# Shaping a minibinder for an Algibacter lectus TonB-dependent receptor

A surface built from β-strands and short loops poses an awkward chemical problem. Aromatic and greasy side chains sit among acids, amides and exposed backbone, and a partner that covers the first kind must also replace the hydrogen bonds that water makes with the second. Our site, on a TonB-dependent receptor from Algibacter lectus, is such a surface.

The target sequence, which may be one domain of the receptor: MAFSQNGDLYGNVKFDTKEPVLGAYIILKSSSFQKEANSDINGDFYFENIPYGNYTLQLHSLNAEVKTIDITINTSEKTLMLH

The starting minibinder, 94 residues long: MLEKLIEIAKEAVKEYKESGESQYIKDVILPFKGKEKIYRINVQKTRDGKLIVVSIMRNDENEPSGLLAVLILTFDENGNIIVQVSPNPEYLEQ

Predicted structure:
């Protein structure tokens, strides 16, 4: 039986004051893949059913510099905490 | 130009509600500084279902380049949509 190699990515965005960032815009990207999500009232965002691989994640938020990090999706679930 | 994008975003919310999906993305082409730019409007209901969040992103050359504004939509007791707009100070000159 072939096993699917996709995972879910869950994250949370907070200000340095620990308050959640509502409406952050998160871009998950590789050379052949791009998906986008908004953070919610709790600062939570998610991407589901993402093929295993290496990605960049860009975080755009109001009144803040764009933040870019490298991530690897290689498990069924990954959790990130961003500020 | 931001006012026009906000009105398009409000229409996108109506399209989103008719679609029945959890996320709706609409691309709009408008001129900016003498070039046509793609603006991506991303409508997404929060996971708890209580809010609709709308982001307006400008794209440069196939890449997202600037979050222009966020709209937060709530509903009053009569079902009317209440919209709160937060422009991004870094892009107020758009």
């Amino acid at each position: 039986m072939a096993f699917s190699q996709n995972g879910d990515l869950y994250g949370n965005v907070k200000f340095d004051t620990k308050e959640p960032v509502l409406g952050a815009y998160i871009i998950l990207k590789s050379s052949s893949f791009q998906k986008e999500a908004n953070s919610d009232i709790n600062g939570d965002f998610y991407f589901e059913n993402i093929p295993y691989g290496n990605y960049t994640l860009q975080l755009h938020s109001l009144n803040a510099e764009v933040k870019t990090i490298d991530i690897t999706i290689n498990t069924s679930e990954k959790t990130l905490m961003l500020h | 130009m931001l006012e026009k994008l906000i009105e398009i975003a409000k229409e996108a919310v109506k399209e989103y509600k008719e679609s029945g999906e959890s996320q709706y993305i609409k691309d709009v082409i408008l001129p900016f500084k003498g070039k046509e730019k793609i603006y991506r409007i991303n409508v997404q209901k929060t996971r708890d279902g209580k809010l609709i969040v709308v982001s307006i992103m400008r794209n440069d050359e196939n890449e997202p380049s600037g979050l222009l504004a966020v709209l937060i939509l709530t509903f009053d007791e009569n079902g009317n949509i209440i919209v709160q707009v937060s422009p991004n100070p870094e892009y107020l000159e758009q």

Every structure and outcome here is computed, and none is measured in the lab. Each mutant is made from the running best and compared with it. Changed residues always belong to the binder, and the residues they touch belong to the target.

## Arginine in place of Val53

Val53, in the binder's third strand, lies against the target's Asn38 and shares a backbone hydrogen bond with it. Would an arginine mutant outcompete the running best? No, it is predicted to lose. No reliable pose emerges, perhaps because this arrangement leaves little room for a long, charged side chain.

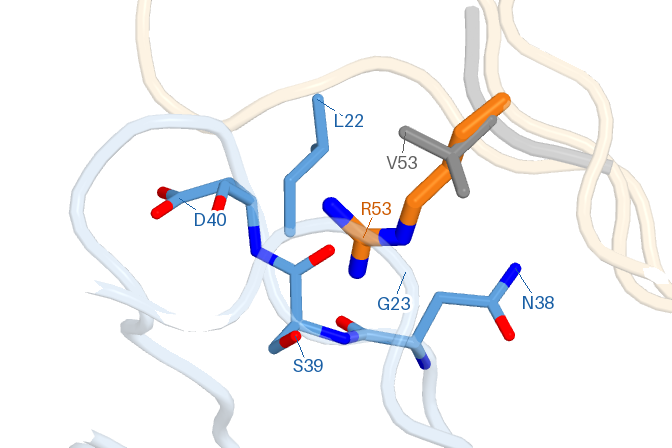
Arginine in place of Val53, laid onto the earlier pose near Asn38 and Asp40, with the old side chain gray, the new one orange and target residues blue. These views use one predicted model apiece and draw its polar contacts as dashes; the text goes by what most predictions agree on, which may be fewer bonds.

## Alanine in place of Asn42

Asn42, in the second strand, rests on the target's Tyr25 and makes a backbone hydrogen bond with Asn38. How does alanine look for binding? Poor: predicted binding deteriorates, and the placement becomes uncertain. Alanine can still make backbone bonds, so the missing side-chain contact is the likelier cost.

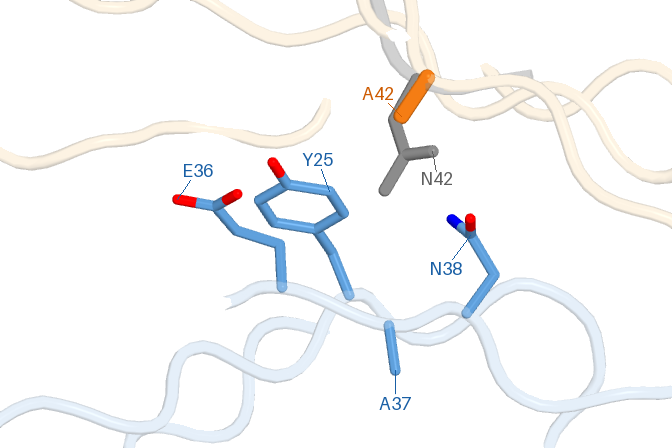
Alanine in place of Asn42, with the target's Tyr25 and Asn38.

## Methionine in place of Arg40, glutamine in place of Ser65, methionine in place of Ser86

Arg40, in the second strand, forms a salt bridge with the target's Glu36, while the two loop serines graze His60 and Leu62, respectively. Does this mutant bind more or less avidly? Less avidly, by prediction, with no settled pose. Losing the charge pair is a plausible cause, though the changes cannot be separated.

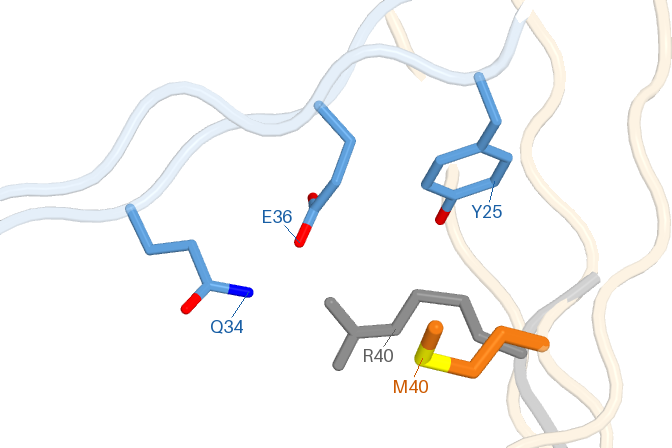
Methionine in place of Arg40, with the target's Tyr25, Gln34 and Glu36.

## Methionine in place of Ile72

Ile72, in the fourth strand, touches the target's Leu22. If you tried methionine, what would you anticipate? Essentially no change in predicted binding. Methionine meets the same leucine, apparently trading one greasy contact for another. The starting design stays.

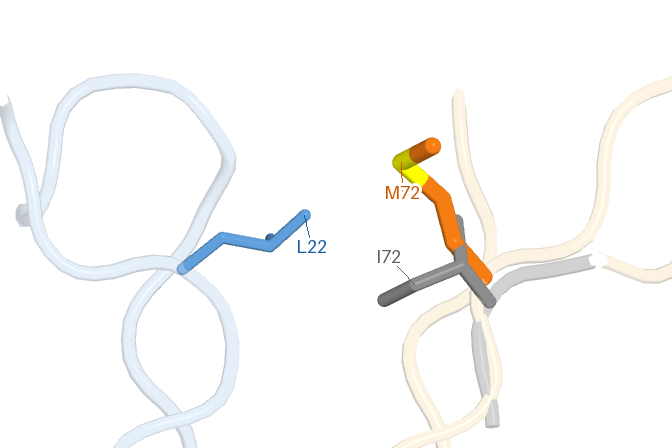
Methionine in place of Ile72, beside the target's Leu22.

## Lysine in place of Glu7, tyrosine in place of Asn88

Glu7, in the first helix, has no lasting target contact. Asn88, in a loop, leans on the target's Leu62 and hydrogen-bonds to the backbone of Asn63. Would this mutant outcompete the running best? Yes, the prediction says it would, and both changes carry forward.

Lys7 makes no steady contact and Tyr88 only brushes Asn63, but the whole pose shifts. The binder's Gln44 gains Ala37, Lys45 makes a backbone hydrogen bond with Tyr46, and Arg47 reaches Tyr10, while contacts with the target's Ile41, Ser61 and Gly23 fall away. The benefit may come from this reseating, which neither change can claim alone.

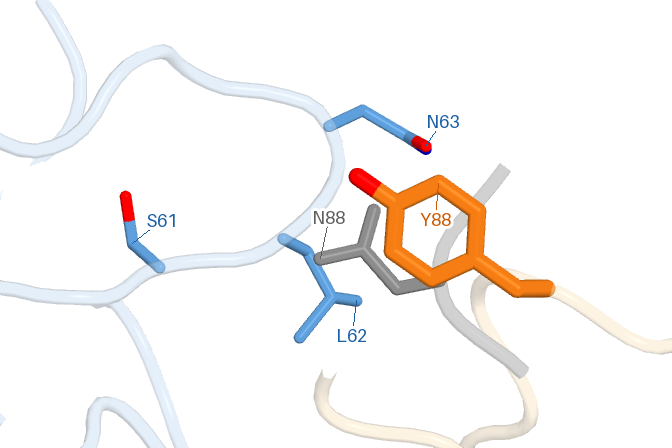
Tyrosine in place of Asn88, with the target's Ser61, Leu62 and Asn63.

## Arginine in place of Val53, in the shifted pose

Val53 now sits against the target's Asn38 and Asp40. How does arginine look here? Very poor: predicted binding deteriorates sharply, and no dependable pose remains. A nearby acid is evidently no guarantee that arginine will fit.

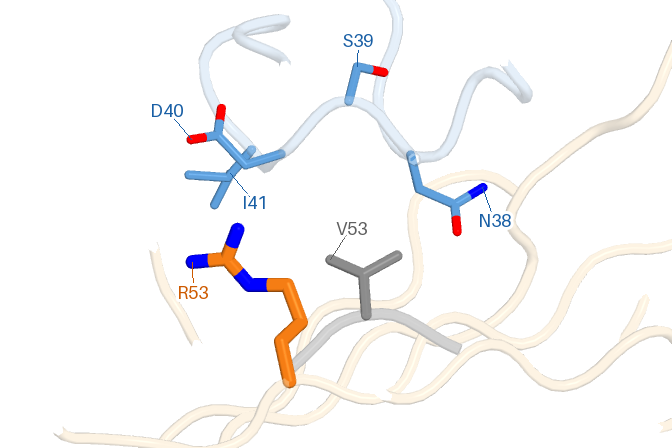
Arginine in place of Val53, with the target's Asn38, Asp40 and Ile41.

## Asparagine in place of Gln23, lysine in place of Ser55, valine in place of Leu67

Gln23, in a loop, hydrogen-bonds to the backbone of the target's Glu36. On the strands, Ser55 hydrogen-bonds to Asn38 and Leu67 touches His60. Is the mutant more or less avid? Far less, in the prediction, and its position is unresolved. Shortened reach at 23 or 67, or crowding at 55, could each be responsible.

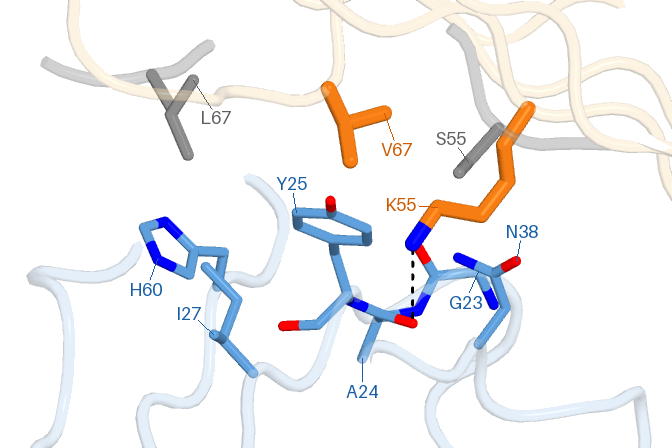
Lysine in place of Ser55 and valine in place of Leu67, with the target's Tyr25, Asn38 and His60.

## Tyrosine in place of Arg47

Arg47 extends from a loop across the target's Tyr10, Asp44 and Tyr46, with a backbone hydrogen bond to Asp40. What would you anticipate from tyrosine? A decline is predicted, with no clear pose. Aromatic rings and acids both welcome arginine's flat, positive tip, which a neutral ring probably cannot imitate.

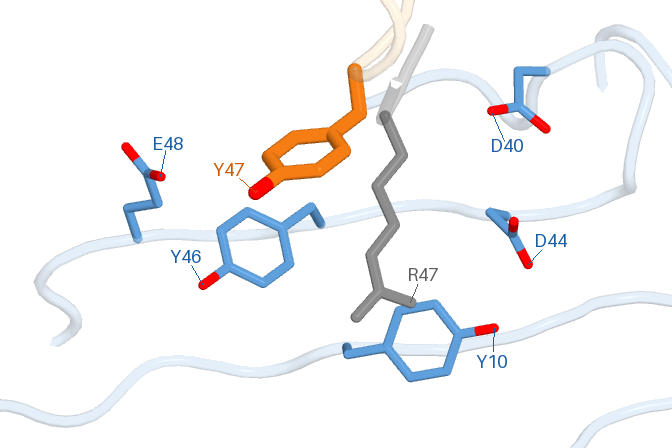
Tyrosine in place of Arg47, with the target's Tyr10, Asp44 and Tyr46.

## Serine in place of Gln44

Gln44, in the second strand, touches the target's Ala37 and hydrogen-bonds to the backbone of Asn38. Would serine outcompete it? No, this mutant is expected to lose, and it cannot be placed with confidence. Serine is polar too, but is probably too short to span the gap.

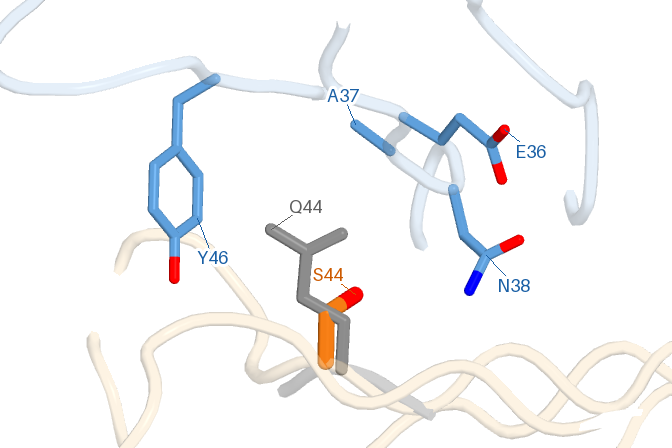
Serine in place of Gln44, with the target's Ala37, Asn38 and Tyr46.

## Histidine in place of Thr46, tyrosine in place of Leu67

Thr46, in a loop, rests on the target's Asp40, and Leu67 on His60. How does this pair look? Very poor, with a large predicted loss and no trustworthy pose. Either ring might be too bulky for its spot.

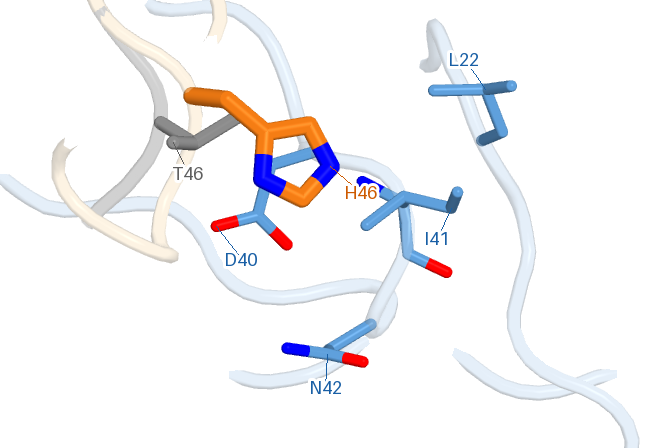
Histidine in place of Thr46, laid onto the earlier pose near the target's Asp40, Ile41 and Asn42.

## Asparagine in place of Ala69

Ala69, in the fourth strand, makes no steady contact with the target. Does the asparagine mutant bind more or less avidly? More avidly, according to the prediction, and it becomes the running best.

Asn69 hydrogen-bonds to the backbone of the target's Gly23. Glycine leaves its backbone accessible, which likely suits a short amide. The binder's Ser65 also picks up Tyr25 and Ile72 picks up Leu22, although Gln44 lets go of Ala37 and Asn38, and Ser55 loses its hydrogen bond.

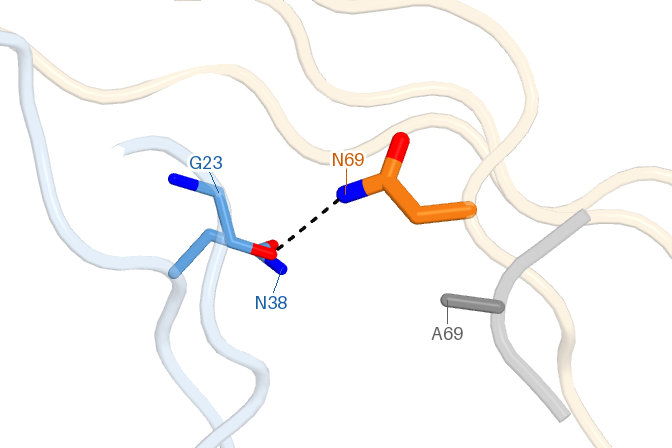
Asparagine in place of Ala69, with the target's Gly23 and Asn38.

## Lysine in place of Leu67

Leu67 now lies on the target's Tyr25. If you tried lysine, what would you anticipate? An improvement is predicted, and the change is kept. Lys67 lies on the same ring, so the contacts do not explain the gain. Its flexible carbon chain may preserve the packing while its charge suits a rather acidic target.

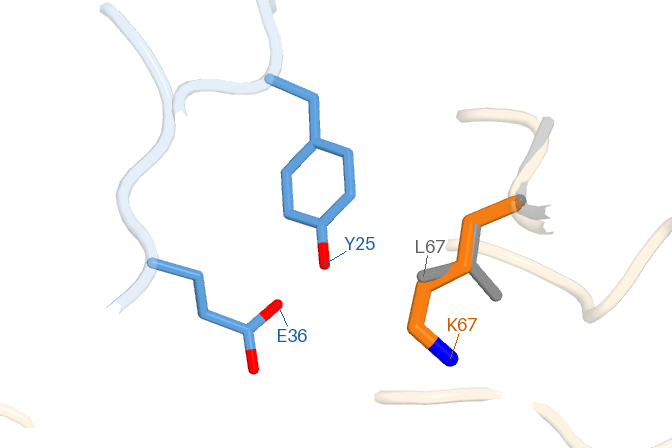
Lysine in place of Leu67, with the target's Tyr25 and Glu36.

## Arginine in place of Val53, alongside Asn69 and Lys67

Val53 at this point touches the target's Asp40. Would arginine outcompete it? No, it is predicted to lose, although the pose holds this time. Arg53 contacts Asp40 and Asn38 and hydrogen-bonds to the latter's backbone. The binder's Gln44 gains Tyr46, and Arg47 forms a salt bridge with Asp44. These additions leave the decline unexplained: a richer-looking interface need not fare better.

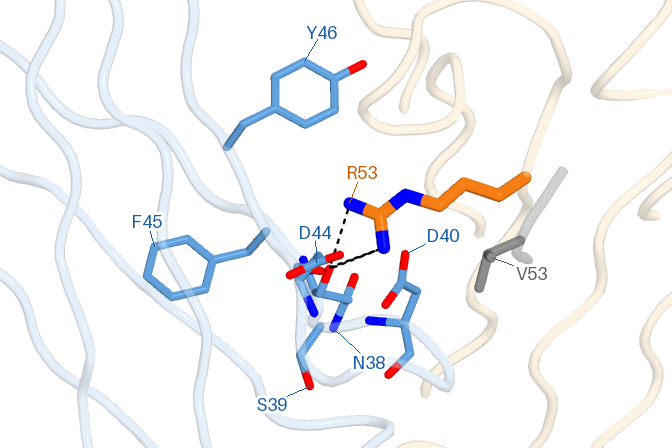
Arginine in place of Val53, with the target's Asn38, Asp40, Asp44 and Tyr46.

## Asparagine in place of Arg47, tyrosine in place of Met57

Arg47 still spans the target's Tyr10, Asp44 and Tyr46 and bonds to Asp40, while Met57, in the third strand, covers Tyr25. How do the replacements look? Very poor: computed binding falls steeply and the pose is undetermined. Losing arginine's reach and charge would fit the earlier result at 47, but Tyr57 may contribute.

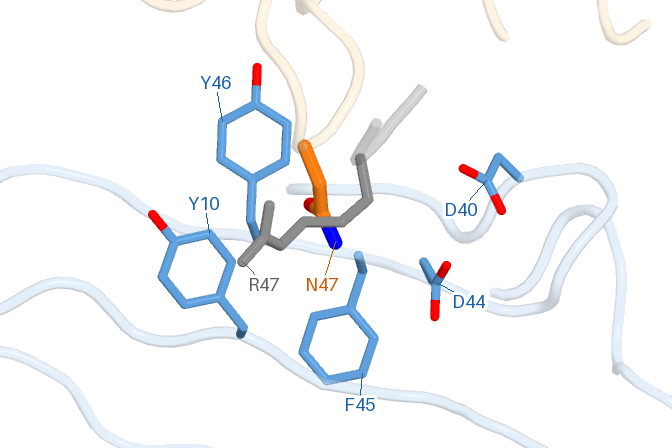
Asparagine in place of Arg47, with the target's Tyr10, Asp40, Asp44 and Tyr46.

## Arginine in place of Val53, valine in place of Ser86, aspartate in place of Tyr91

Val53 touches the target's Asp40, and the loop residues Ser86 and Tyr91 have no regular partner on the target. Is this mutant more or less avid? More avid, by prediction, and all three changes carry forward.

Arg53 makes the same contacts with Asn38 and Asp40 as it did alone, and Gln44 again gains Tyr46. The binder's Pro87 now meets Leu62, while its Ile25 leaves Glu36 and its Asn42 loses a hydrogen bond to Asn38. Since arginine alone fared worse in this same background, Val86, Asp91 or both make the difference. Neither holds a target contact, so they may act by reshaping their loop.

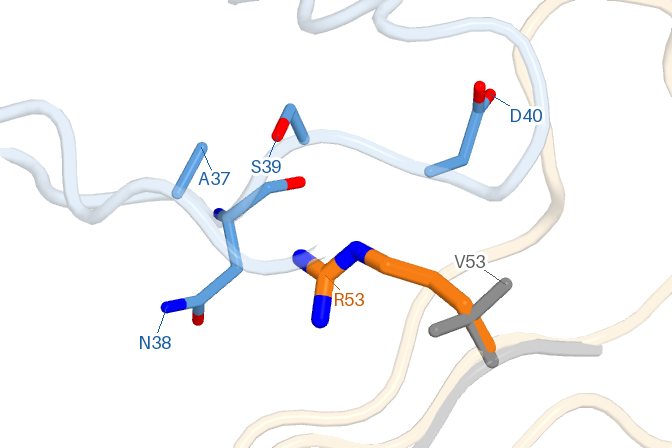
Arginine in place of Val53, with the target's Ala37, Asn38, Ser39 and Asp40.

## Histidine in place of Gln44, threonine in place of Ser55

Gln44 rests on the target's Tyr46, and Ser55 on Asn38. What would you anticipate from this pair? A large decline is predicted, with no convincing pose. A stiff ring or an extra methyl group may be hard to accommodate between closely apposed strands.

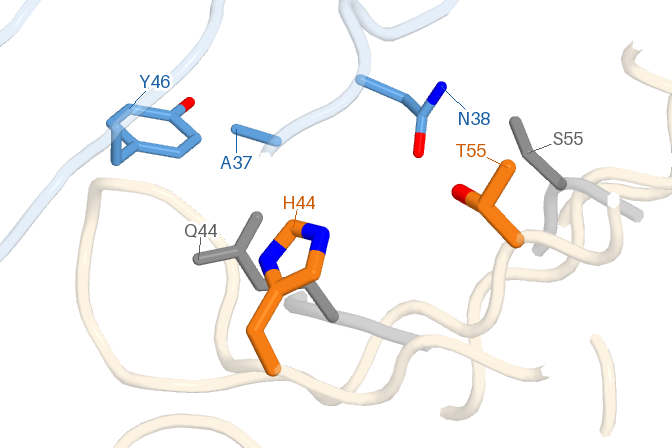
Histidine in place of Gln44 and threonine in place of Ser55, with the target's Ala37, Asn38 and Tyr46.

## Tyrosine in place of Ser22, leucine in place of Arg47, leucine in place of Ile72

Ser22, in a loop, skims the target's Tyr46 and Glu48. Arg47 holds its patch of tyrosines and aspartates, and Ile72 touches Leu22 and Gly23. Would this mutant outcompete the running best? No, it is expected to lose badly, and no firm placement is found. Removing Arg47 is again a suspect, though its role is not isolated.

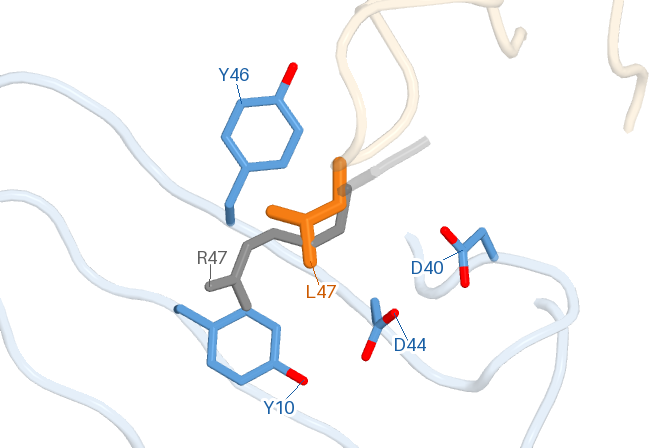
Leucine in place of Arg47, with the target's Tyr10, Asp40, Asp44 and Tyr46.

## Asparagine in place of Ser22, valine in place of Ile72

Ser22 lightly contacts the target's Tyr46 and Glu48, and Ile72 sits on Leu22 and Gly23. How do these modest changes look? Very poor, with much weaker predicted binding and an uncertain pose. Valine may fall short of Leu22, which the longer methionine reached earlier, or position 22 of the binder may need to stay small.

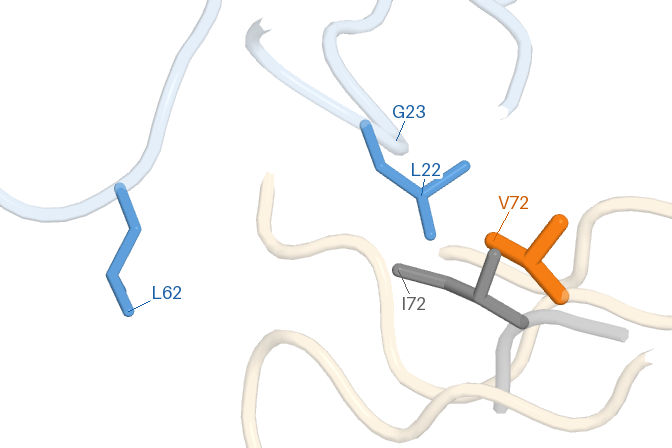
Valine in place of Ile72, with the target's Leu22, Gly23 and Leu62.

## Methionine in place of Pro64

Pro64, in a loop, nestles against the target's Val66. Does the methionine mutant bind more or less avidly? Far less avidly, the prediction says, and no stable placement appears. Methionine is hydrophobic too, so the loss may reflect its length or the absence of proline's restraint on the loop.

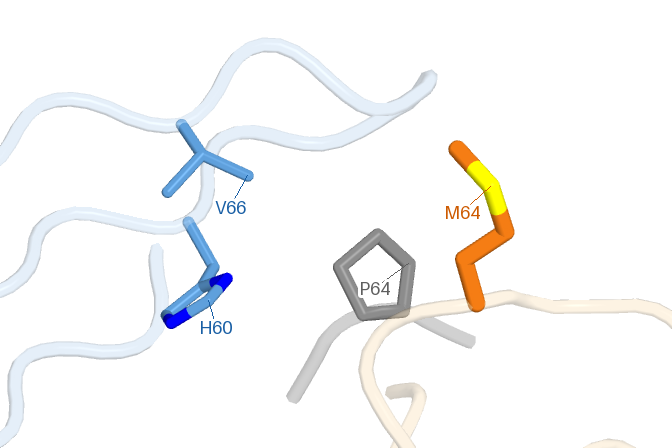
Methionine in place of Pro64, laid onto the earlier pose near the target's His60 and Val66.

## What this target wants from a binder

The best design overall carries Lys7, Arg53, Lys67, Asn69, Val86, Tyr88 and Asp91. It is predicted to bind far better than the start, with a confidently modelled interface.

Its sequence: MLEKLIKIAKEAVKEYKESGESQYIKDVILPFKGKEKIYRINVQKTRDGKLIRVSIMRNDENEPSGKLNVLILTFDENGNIIVQVVPYPEDLEQ

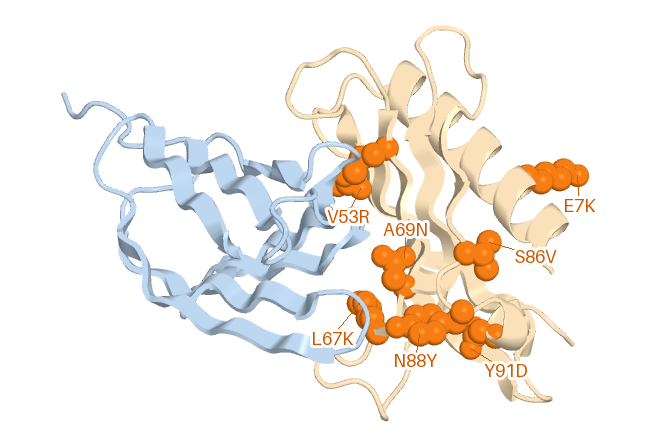
The final complex, with the target pale blue, the binder pale orange and side chains that differ from the start as orange spheres.

The predictions favor long, positive side chains where the target offers acids and tyrosines. The binder's Arg47 spans Tyr10, Asp44 and Tyr46, and Arg40 pairs with Glu36. Lys67 joins Met57 and Ser65 on the target's Tyr25. Arg53, against Asn38 and Asp40, is conditional: it comes out ahead only together with Val86 and Asp91.

They also favor hydrogen bonds involving backbone, as from the binder's Asn69 to Gly23, Gln23 to Glu36 and Lys45 to Tyr46. Glutamine is the preferred residue at 44, and small side chains appear to suit 22, 46 and 55, though the evidence for those three comes from combined changes. Hydrophobic contacts complete the interface, with the binder's Pro64 on Val66, Ile72 on Leu22, Val83 on Ile41 and Pro87 on Leu62.

The predictions argue against removing the charge at 47, shortening Gln44 or replacing Pro64, and more tentatively against neutralizing Arg40 or adding bulk at the small positions. They also suggest judging each change in its own background, since residues with no steady target contact can alter how the whole binder fares.